Designing a minibinder against a GIY-YIG nuclease family protein from Calditrichota

Target sequence: MEACYLYILYSPSLDRYYVGTSHKPHLRLKYHNSSPRGYTRGGRPWKLVYVKEFASRAVAQKWERWLKQQKNRHLIERMLRGEFNWGE

Starting binder sequence: DPEENPENLSLEEAIRLLEELVEEASRDPEAVFRRLKRIARRSRNPEIKEIVSTIVTAMAAQRPTLTPTKMKIYIRSAIEDLKQKAAAQ

Modelled complex:
Amino acid sequence: MEACYLYILYSPSLDRYYVGTSHKPHLRLKYHNSSPRGYTRGGRPWKLVYVKEFASRAVAQKWERWLKQQKNRHLIERMLRGEFNWGE
Amino acid sequence: DPEENPENLSLEEAIRLLEELVEEASRDPEAVFRRLKRIARRSRNPEIKEIVSTIVTAMAAQRPTLTPTKMKIYIRSAIEDLKQKAAAQ
């Protein structure tokens, strides 16, 4: 069983957050900052600002979908300040 | 060089140092965090300072739940950012 991470990137130029999941968030950051194509290309450089570990990809992806569905920047900013309880 | 002042780190030297800190994070995470804070505070290279400060800020905010594994992820992300800066030179 391999741990999977929910991660959050921030783009200073767009003032936007990107939420994703990966076993290796640092490589996903590399991709977002270097790929010749990609949805996030316009916001470079992206910065890794948050990581949360989950026991599996399925659980991490469930929380990723939930967080994206909230469409709530304020919630993300509370998470970055350590003011969010995952309820685990 | 363990006595080297972080003020004078080049991009390549910063990469090598951070790679060493990844390897040390499980043994002495508090010392690794202190060294990262010194680099962020004292580096004269604005790219190194910005990249390392970003991960120091993120880790400090999560301090109660920070594990060596998460610390390694943050350090590795800084290494990738430094490598991209070095390649652009």

All structures and binding effects described here were computed, and none is an experimental finding.

1. Y74R, D81Y and Q84M, in helix 4 of the starting binder, gave a variant expected to be a far weaker binder. Binder Y74 had lain against target L48, Y50 and V51, hydrogen-bonding to the V51 backbone, while binder Q84 bonded to the backbone of target K30. The variant could not be placed reliably, perhaps because arginine brought charge onto a largely nonpolar patch. The starting design remained the template, the best design so far and the basis for further substitutions.

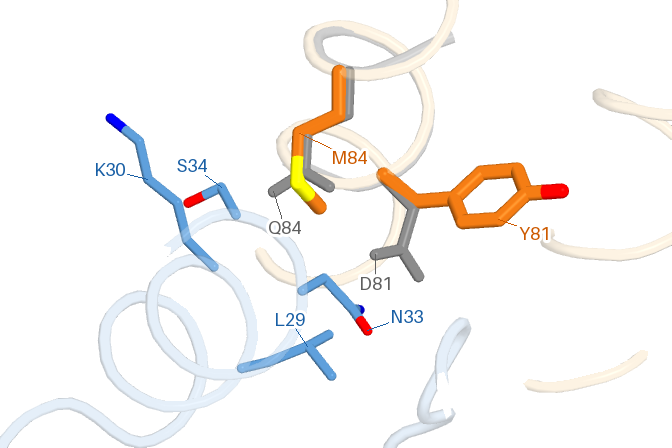
D81Y and Q84M overlaid on the template's pose, with old side chains gray, new ones orange and target L29, K30, N33 and S34 blue. Here and below, any dashes link polar atoms that lie close in one sampled model; some don't hold up in repeat predictions, and the text doesn't count them.

2. Y74I with Q84D was also expected to make a much weaker binder, and no dependable complex emerged. Isoleucine lacked the ring and hydroxyl that had met the target's L48–V51 strand, and aspartate may have been a poor substitute for glutamine beside target K30.

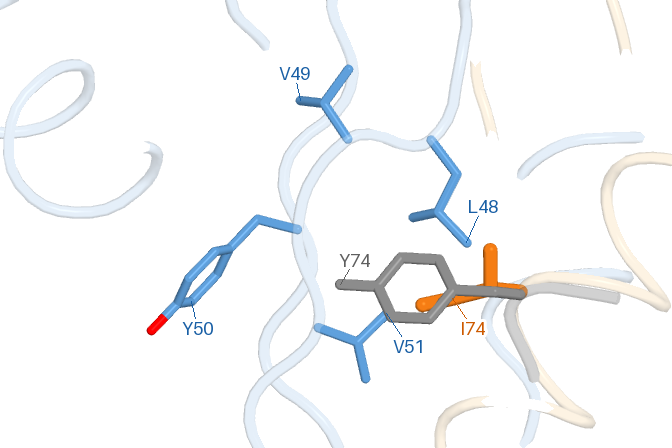
Y74I beside target L48, V49, Y50 and V51.

3. A58R in helix 3, with I73Q and E80R in helix 4, greatly weakened predicted binding. The template's A58 had touched target V49, its I73 target Y5, P25 and V51, and its E80 target K30. The new arrangement was uncertain, but making two nonpolar contacts polar and setting a positive charge near lysine were plausible costs.

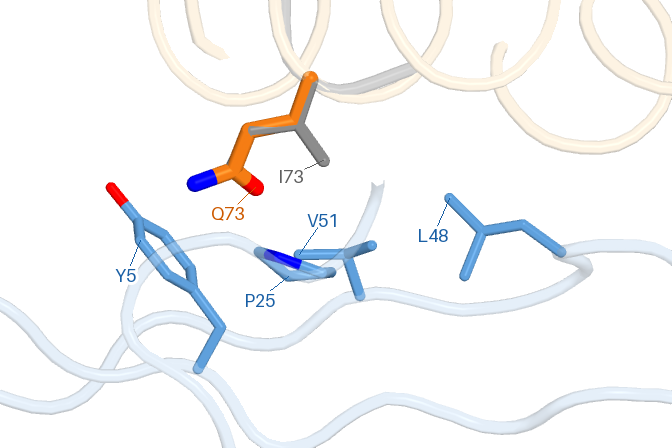
I73Q overlaid on the template's pose near target Y5, P25, L48 and V51.

4. The variant carrying A58D, A61V and Y74F was expected to be a far weaker binder. It had no well-defined position on the target. Aspartate may have been unwelcome against target V49, although the variant also enlarged binder A61, which had grazed target L80–G82 from helix 3, and removed the hydroxyl of binder Y74.

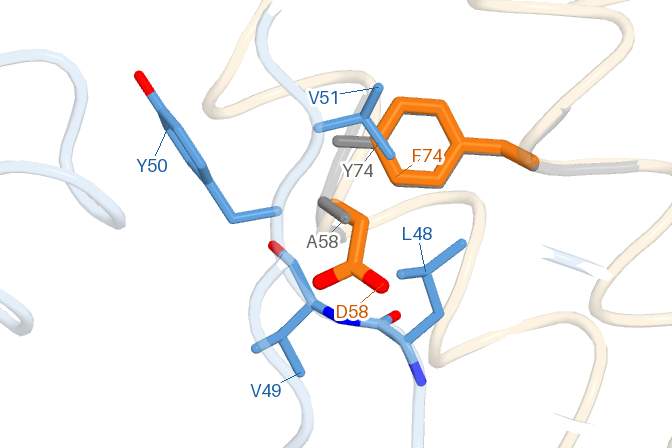
Y74F and A58D overlaid on the template's pose along target L48–V51.

5. A much weaker binder was predicted from A58L, Q62W and R76K. In helix 3, binder A58 and Q62 had rested on target V49 and Y50, while R76 in helix 4 met target H26. Two larger side chains might have crowded the target strand, though there was no trustworthy pose to confirm this.

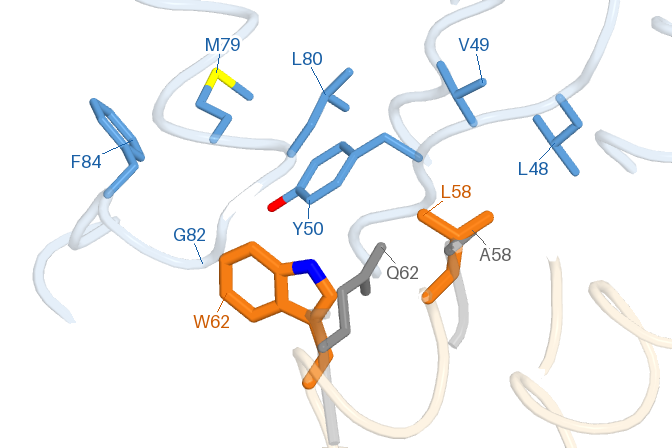
Q62W and A58L near target V49, Y50, M79, L80 and F84.

6. T69K and K70F, in helix 4, were expected to give a far weaker binder. Binder K69 gained packing against target Y5 and a salt bridge to target E53, and F70 reached both while keeping the contact with target V51. Binder I73, however, lost its own contact with V51. That shift may have mattered, but the contacts did not readily explain so large a decline.

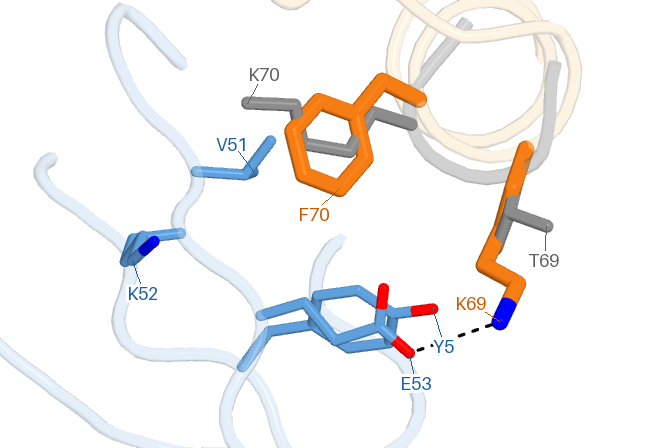
K70F and T69K beside target Y5, V51, K52 and E53.

7. With S77I and Q84S, predicted binding fell sharply. Binder S77, in helix 4, had fitted against target H26 and L48, where a branched side chain may have lacked room. Serine at 84 was perhaps too short to reach target K30, but no reliable geometry was obtained.

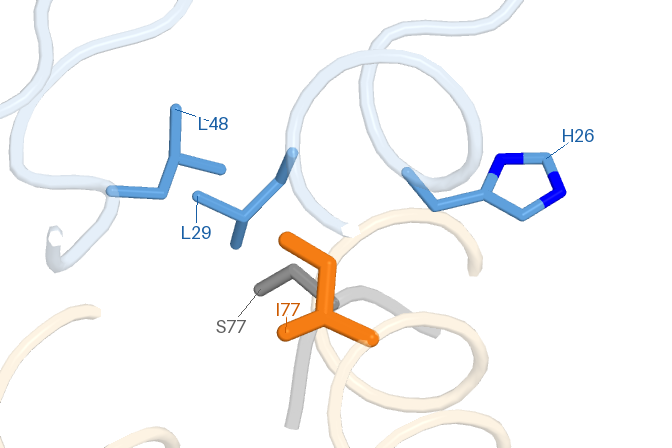
S77I among target H26, L29 and L48.

8. Y74F and D81L produced a variant expected to be a stronger binder, and it became the template. Binder D81 had only brushed target L29 and N33, whereas leucine settled against target L29 and K47. Binder F74 gave up the hydrogen bond to target V51 but contacted the whole L48–V51 stretch, and binder Q84 lost its bond to target K30. Added nonpolar packing apparently outweighed the lost bonds. The result also suggested that Y74F alone had not caused the decline in variant 4.

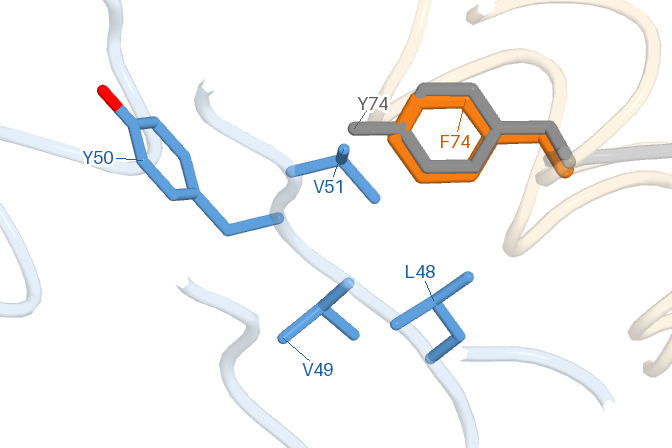
Y74F against target L48, V49, Y50 and V51.

9. T54R and L81I were expected to yield a much weaker binder. Both binder positions, in helices 3 and 4 respectively, had contacted target K47, and the variant found no convincing placement. Arginine may have repelled that lysine, or isoleucine's branching near the backbone may have spoiled the fit.

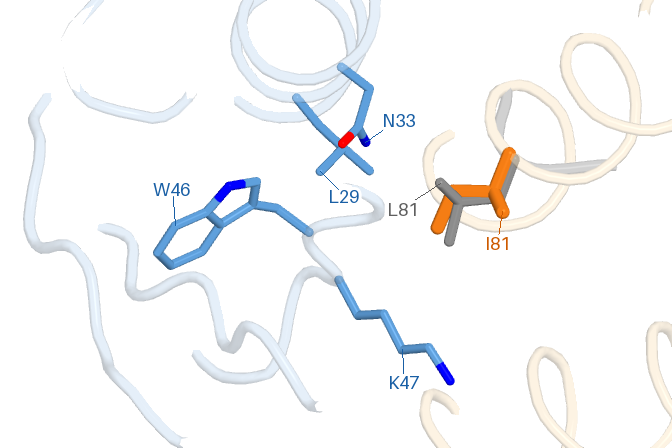
L81I overlaid on the template's pose near target L29, N33, W46 and K47.

10. A58V, R76Y and L81F led to a predicted weaker binder. Binder V58 and Y76 kept their respective target partners, V49 and H26, but F81 exchanged target L29 for P45. Binder I51 and T54 gained contacts with target K47 as E50 lost its packing there, while binder Q62 lost a hydrogen bond, and K70 a packing contact, with target V51. The added bulk seemed to have shifted the interface.

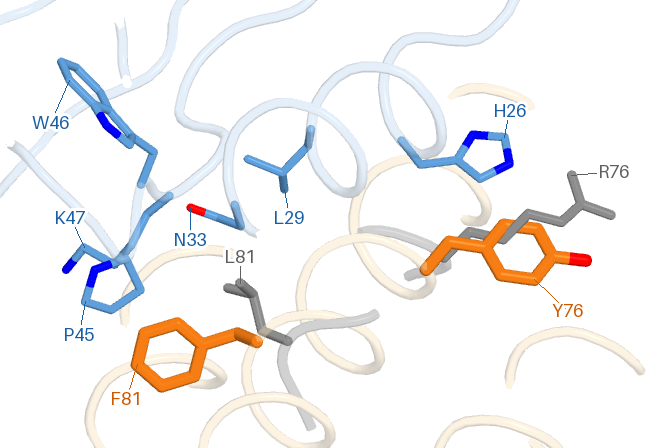
L81F and R76Y with target H26, L29, P45 and K47.

11. Combining E50I, K70Y and F74E was expected to give a far weaker binder. No credible complex was modelled. Binder E50, in helix 3, had formed a salt bridge with target K47 that isoleucine could not make, and glutamate at 74 replaced an aromatic ring with a charge probably ill suited to target L48–V51.

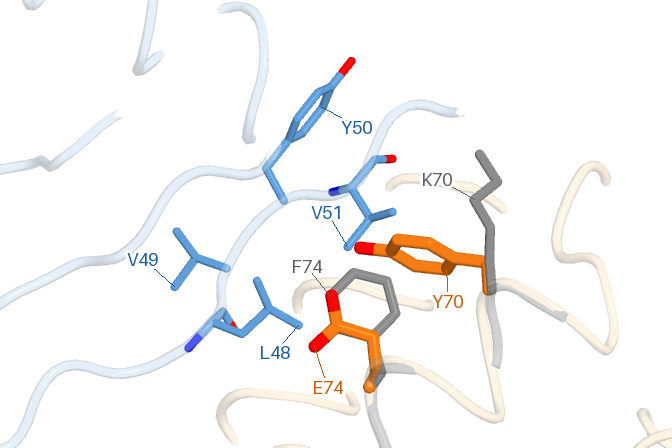
F74E and K70Y overlaid on the template's pose along target L48–V51.

12. For R76N, S77P and Q84K, the prediction was a much weaker binder, with its orientation unresolved. Proline may have distorted helix 4 where binder R76 and S77 had met target H26 and L48. Lysine at 84 could also have been repelled by target K30.

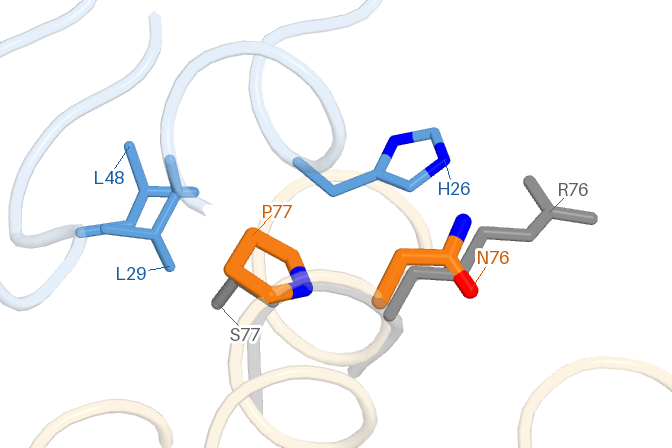
S77P and R76N overlaid on the template's pose near target H26, L29 and L48.

13. K70I, R76L and Q84L, all in helix 4, were expected to make a stronger binder and were carried into the new template. Binder I70 retained the contact with target V51, and L76 that with target H26, while L84 lay against target N33, which glutamine had only skimmed. Nonpolar side chains probably served these sites better than flexible polar ones, and shedding positive charge may have suited a lysine-bearing surface. Their individual contributions were not separated.

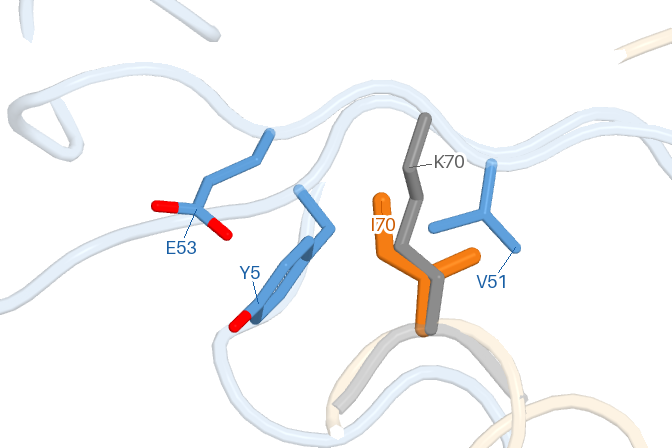
K70I beside target Y5, V51 and E53.

14. A61Y, F74I and S77Q caused a large drop in predicted binding and left the pose in doubt. Binder A61 had touched target R81, and binder S77 target H26 and L48, so larger residues may have crowded both sites. As in variant 2, isoleucine also removed the ring at 74.

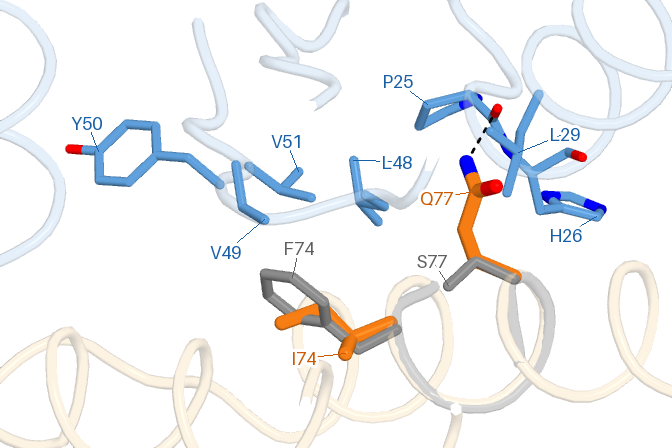
S77Q and F74I near target H26, L29 and L48–V51.

15. With F74Y and K85Y, the variant was expected to bind about as well as the template, which was retained. Binder Y74 regained the hydrogen bond to the target V51 backbone but lost contact with V49, and binder I70 picked up target Y5. In helix 4, K85 had scarcely reached target P45, and tyrosine made no lasting contact. The hydroxyl at 74 thus appeared to be optional.

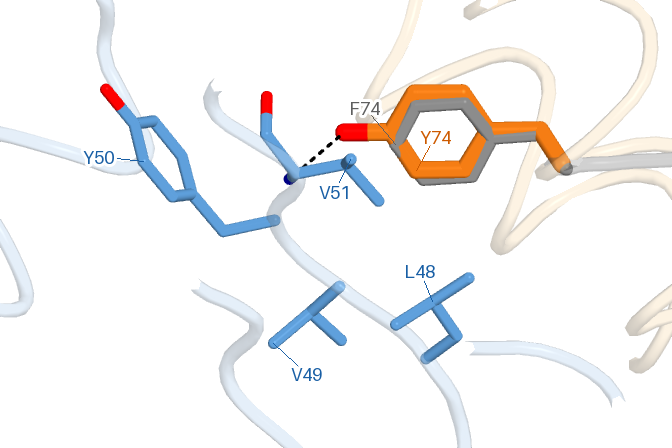
F74Y against target L48, V49, Y50 and V51.

16. I73K, L76M and E80V gave what was expected to be a far weaker binder. Although no secure placement was found, lysine at 73 probably suited target Y5, P25 and V51 poorly, as glutamine may have in variant 3. Valine at 80 also removed a negative charge beside target K30.

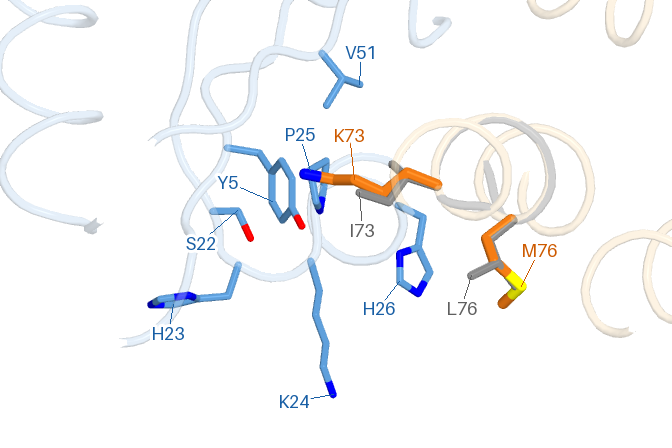
I73K and L76M overlaid on the template's pose near target Y5, P25, H26 and V51.

17. A weaker binder was expected from F74W, E80G and L81F. Binder W74 still covered target L48–V51, but G80 lost target K30, and F81 again traded target L29 for P45. Binder I51 gained target K47, while binder A58, I73 and S77 parted from target V49, V51 and H26, respectively. The larger rings may have displaced their neighbours, and glycine may have loosened the helix.

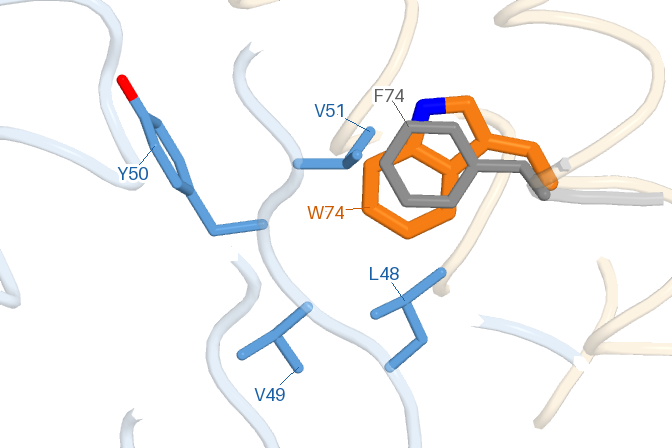
F74W beside target L48, V49, Y50 and V51.

18. L76E, E80D and L84E were predicted to make a much weaker binder. Binder E76 kept its contact with target H26 and added a hydrogen bond, but the shorter D80 hardly reached target H26 or K30, and E84 lost the packing against target N33. The new bond apparently could not repay the lost packing and the cost of drawing charged groups out of water.

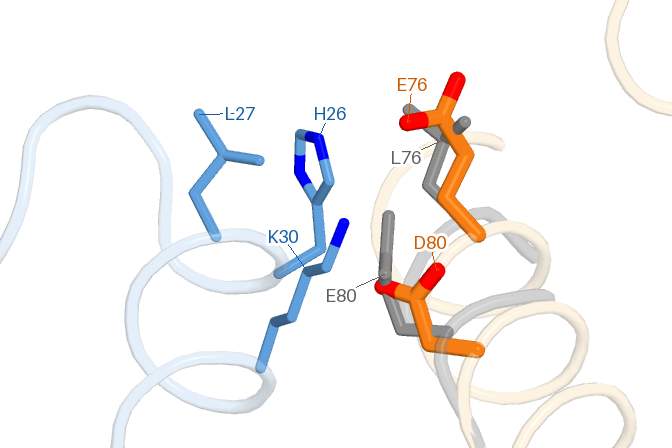
E80D and L76E near target H26, L27 and K30.

The best design overall was variant 13, which carried K70I, Y74F, R76L, D81L and Q84L. It had a confidently modelled interface and was expected to be a far stronger binder than the starting design.

Final binder sequence: DPEENPENLSLEEAIRLLEELVEEASRDPEAVFRRLKRIARRSRNPEIKEIVSTIVTAMAAQRPTLTPTIMKIFILSAIELLKLKAAAQ

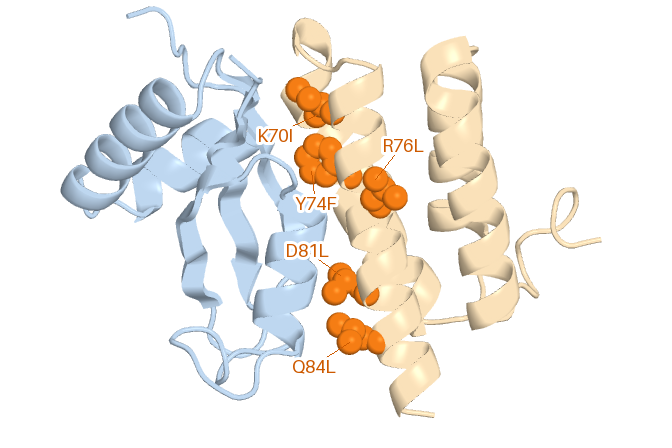
The whole final complex, with the target pale blue, the binder pale orange and side chains that differ from the start shown as orange spheres.

The predictions favored a largely nonpolar face on binder helix 4. At its centre were phenylalanine or tyrosine at 74, lying along target L48–V51, and isoleucine at 73, against target Y5, P25 and V51. Medium-sized aliphatic residues, introduced in groups, surrounded them: binder I70 on target V51, L76 on target H26, L81 on target L29 and K47, and L84 on target N33. The favored design kept small residues at binder positions 58, 61 and 77, and glutamates at 50 and 80 beside target K47 and K30. In helix 3, it also kept T54 against target K47 and Q62 hydrogen-bonded to the target V51 backbone.

The predictions disfavored variants with polar or charged residues at binder position 73, nonaromatic residues at 74, larger residues at the small positions, phenylalanine at 81, or proline, glycine or added acids in helix 4. Because every variant combined substitutions, these preferences remained inferences. Overall, close-fitting nonpolar contacts accompanied stronger predicted binding, whereas an extra hydrogen bond or salt bridge did not ensure it.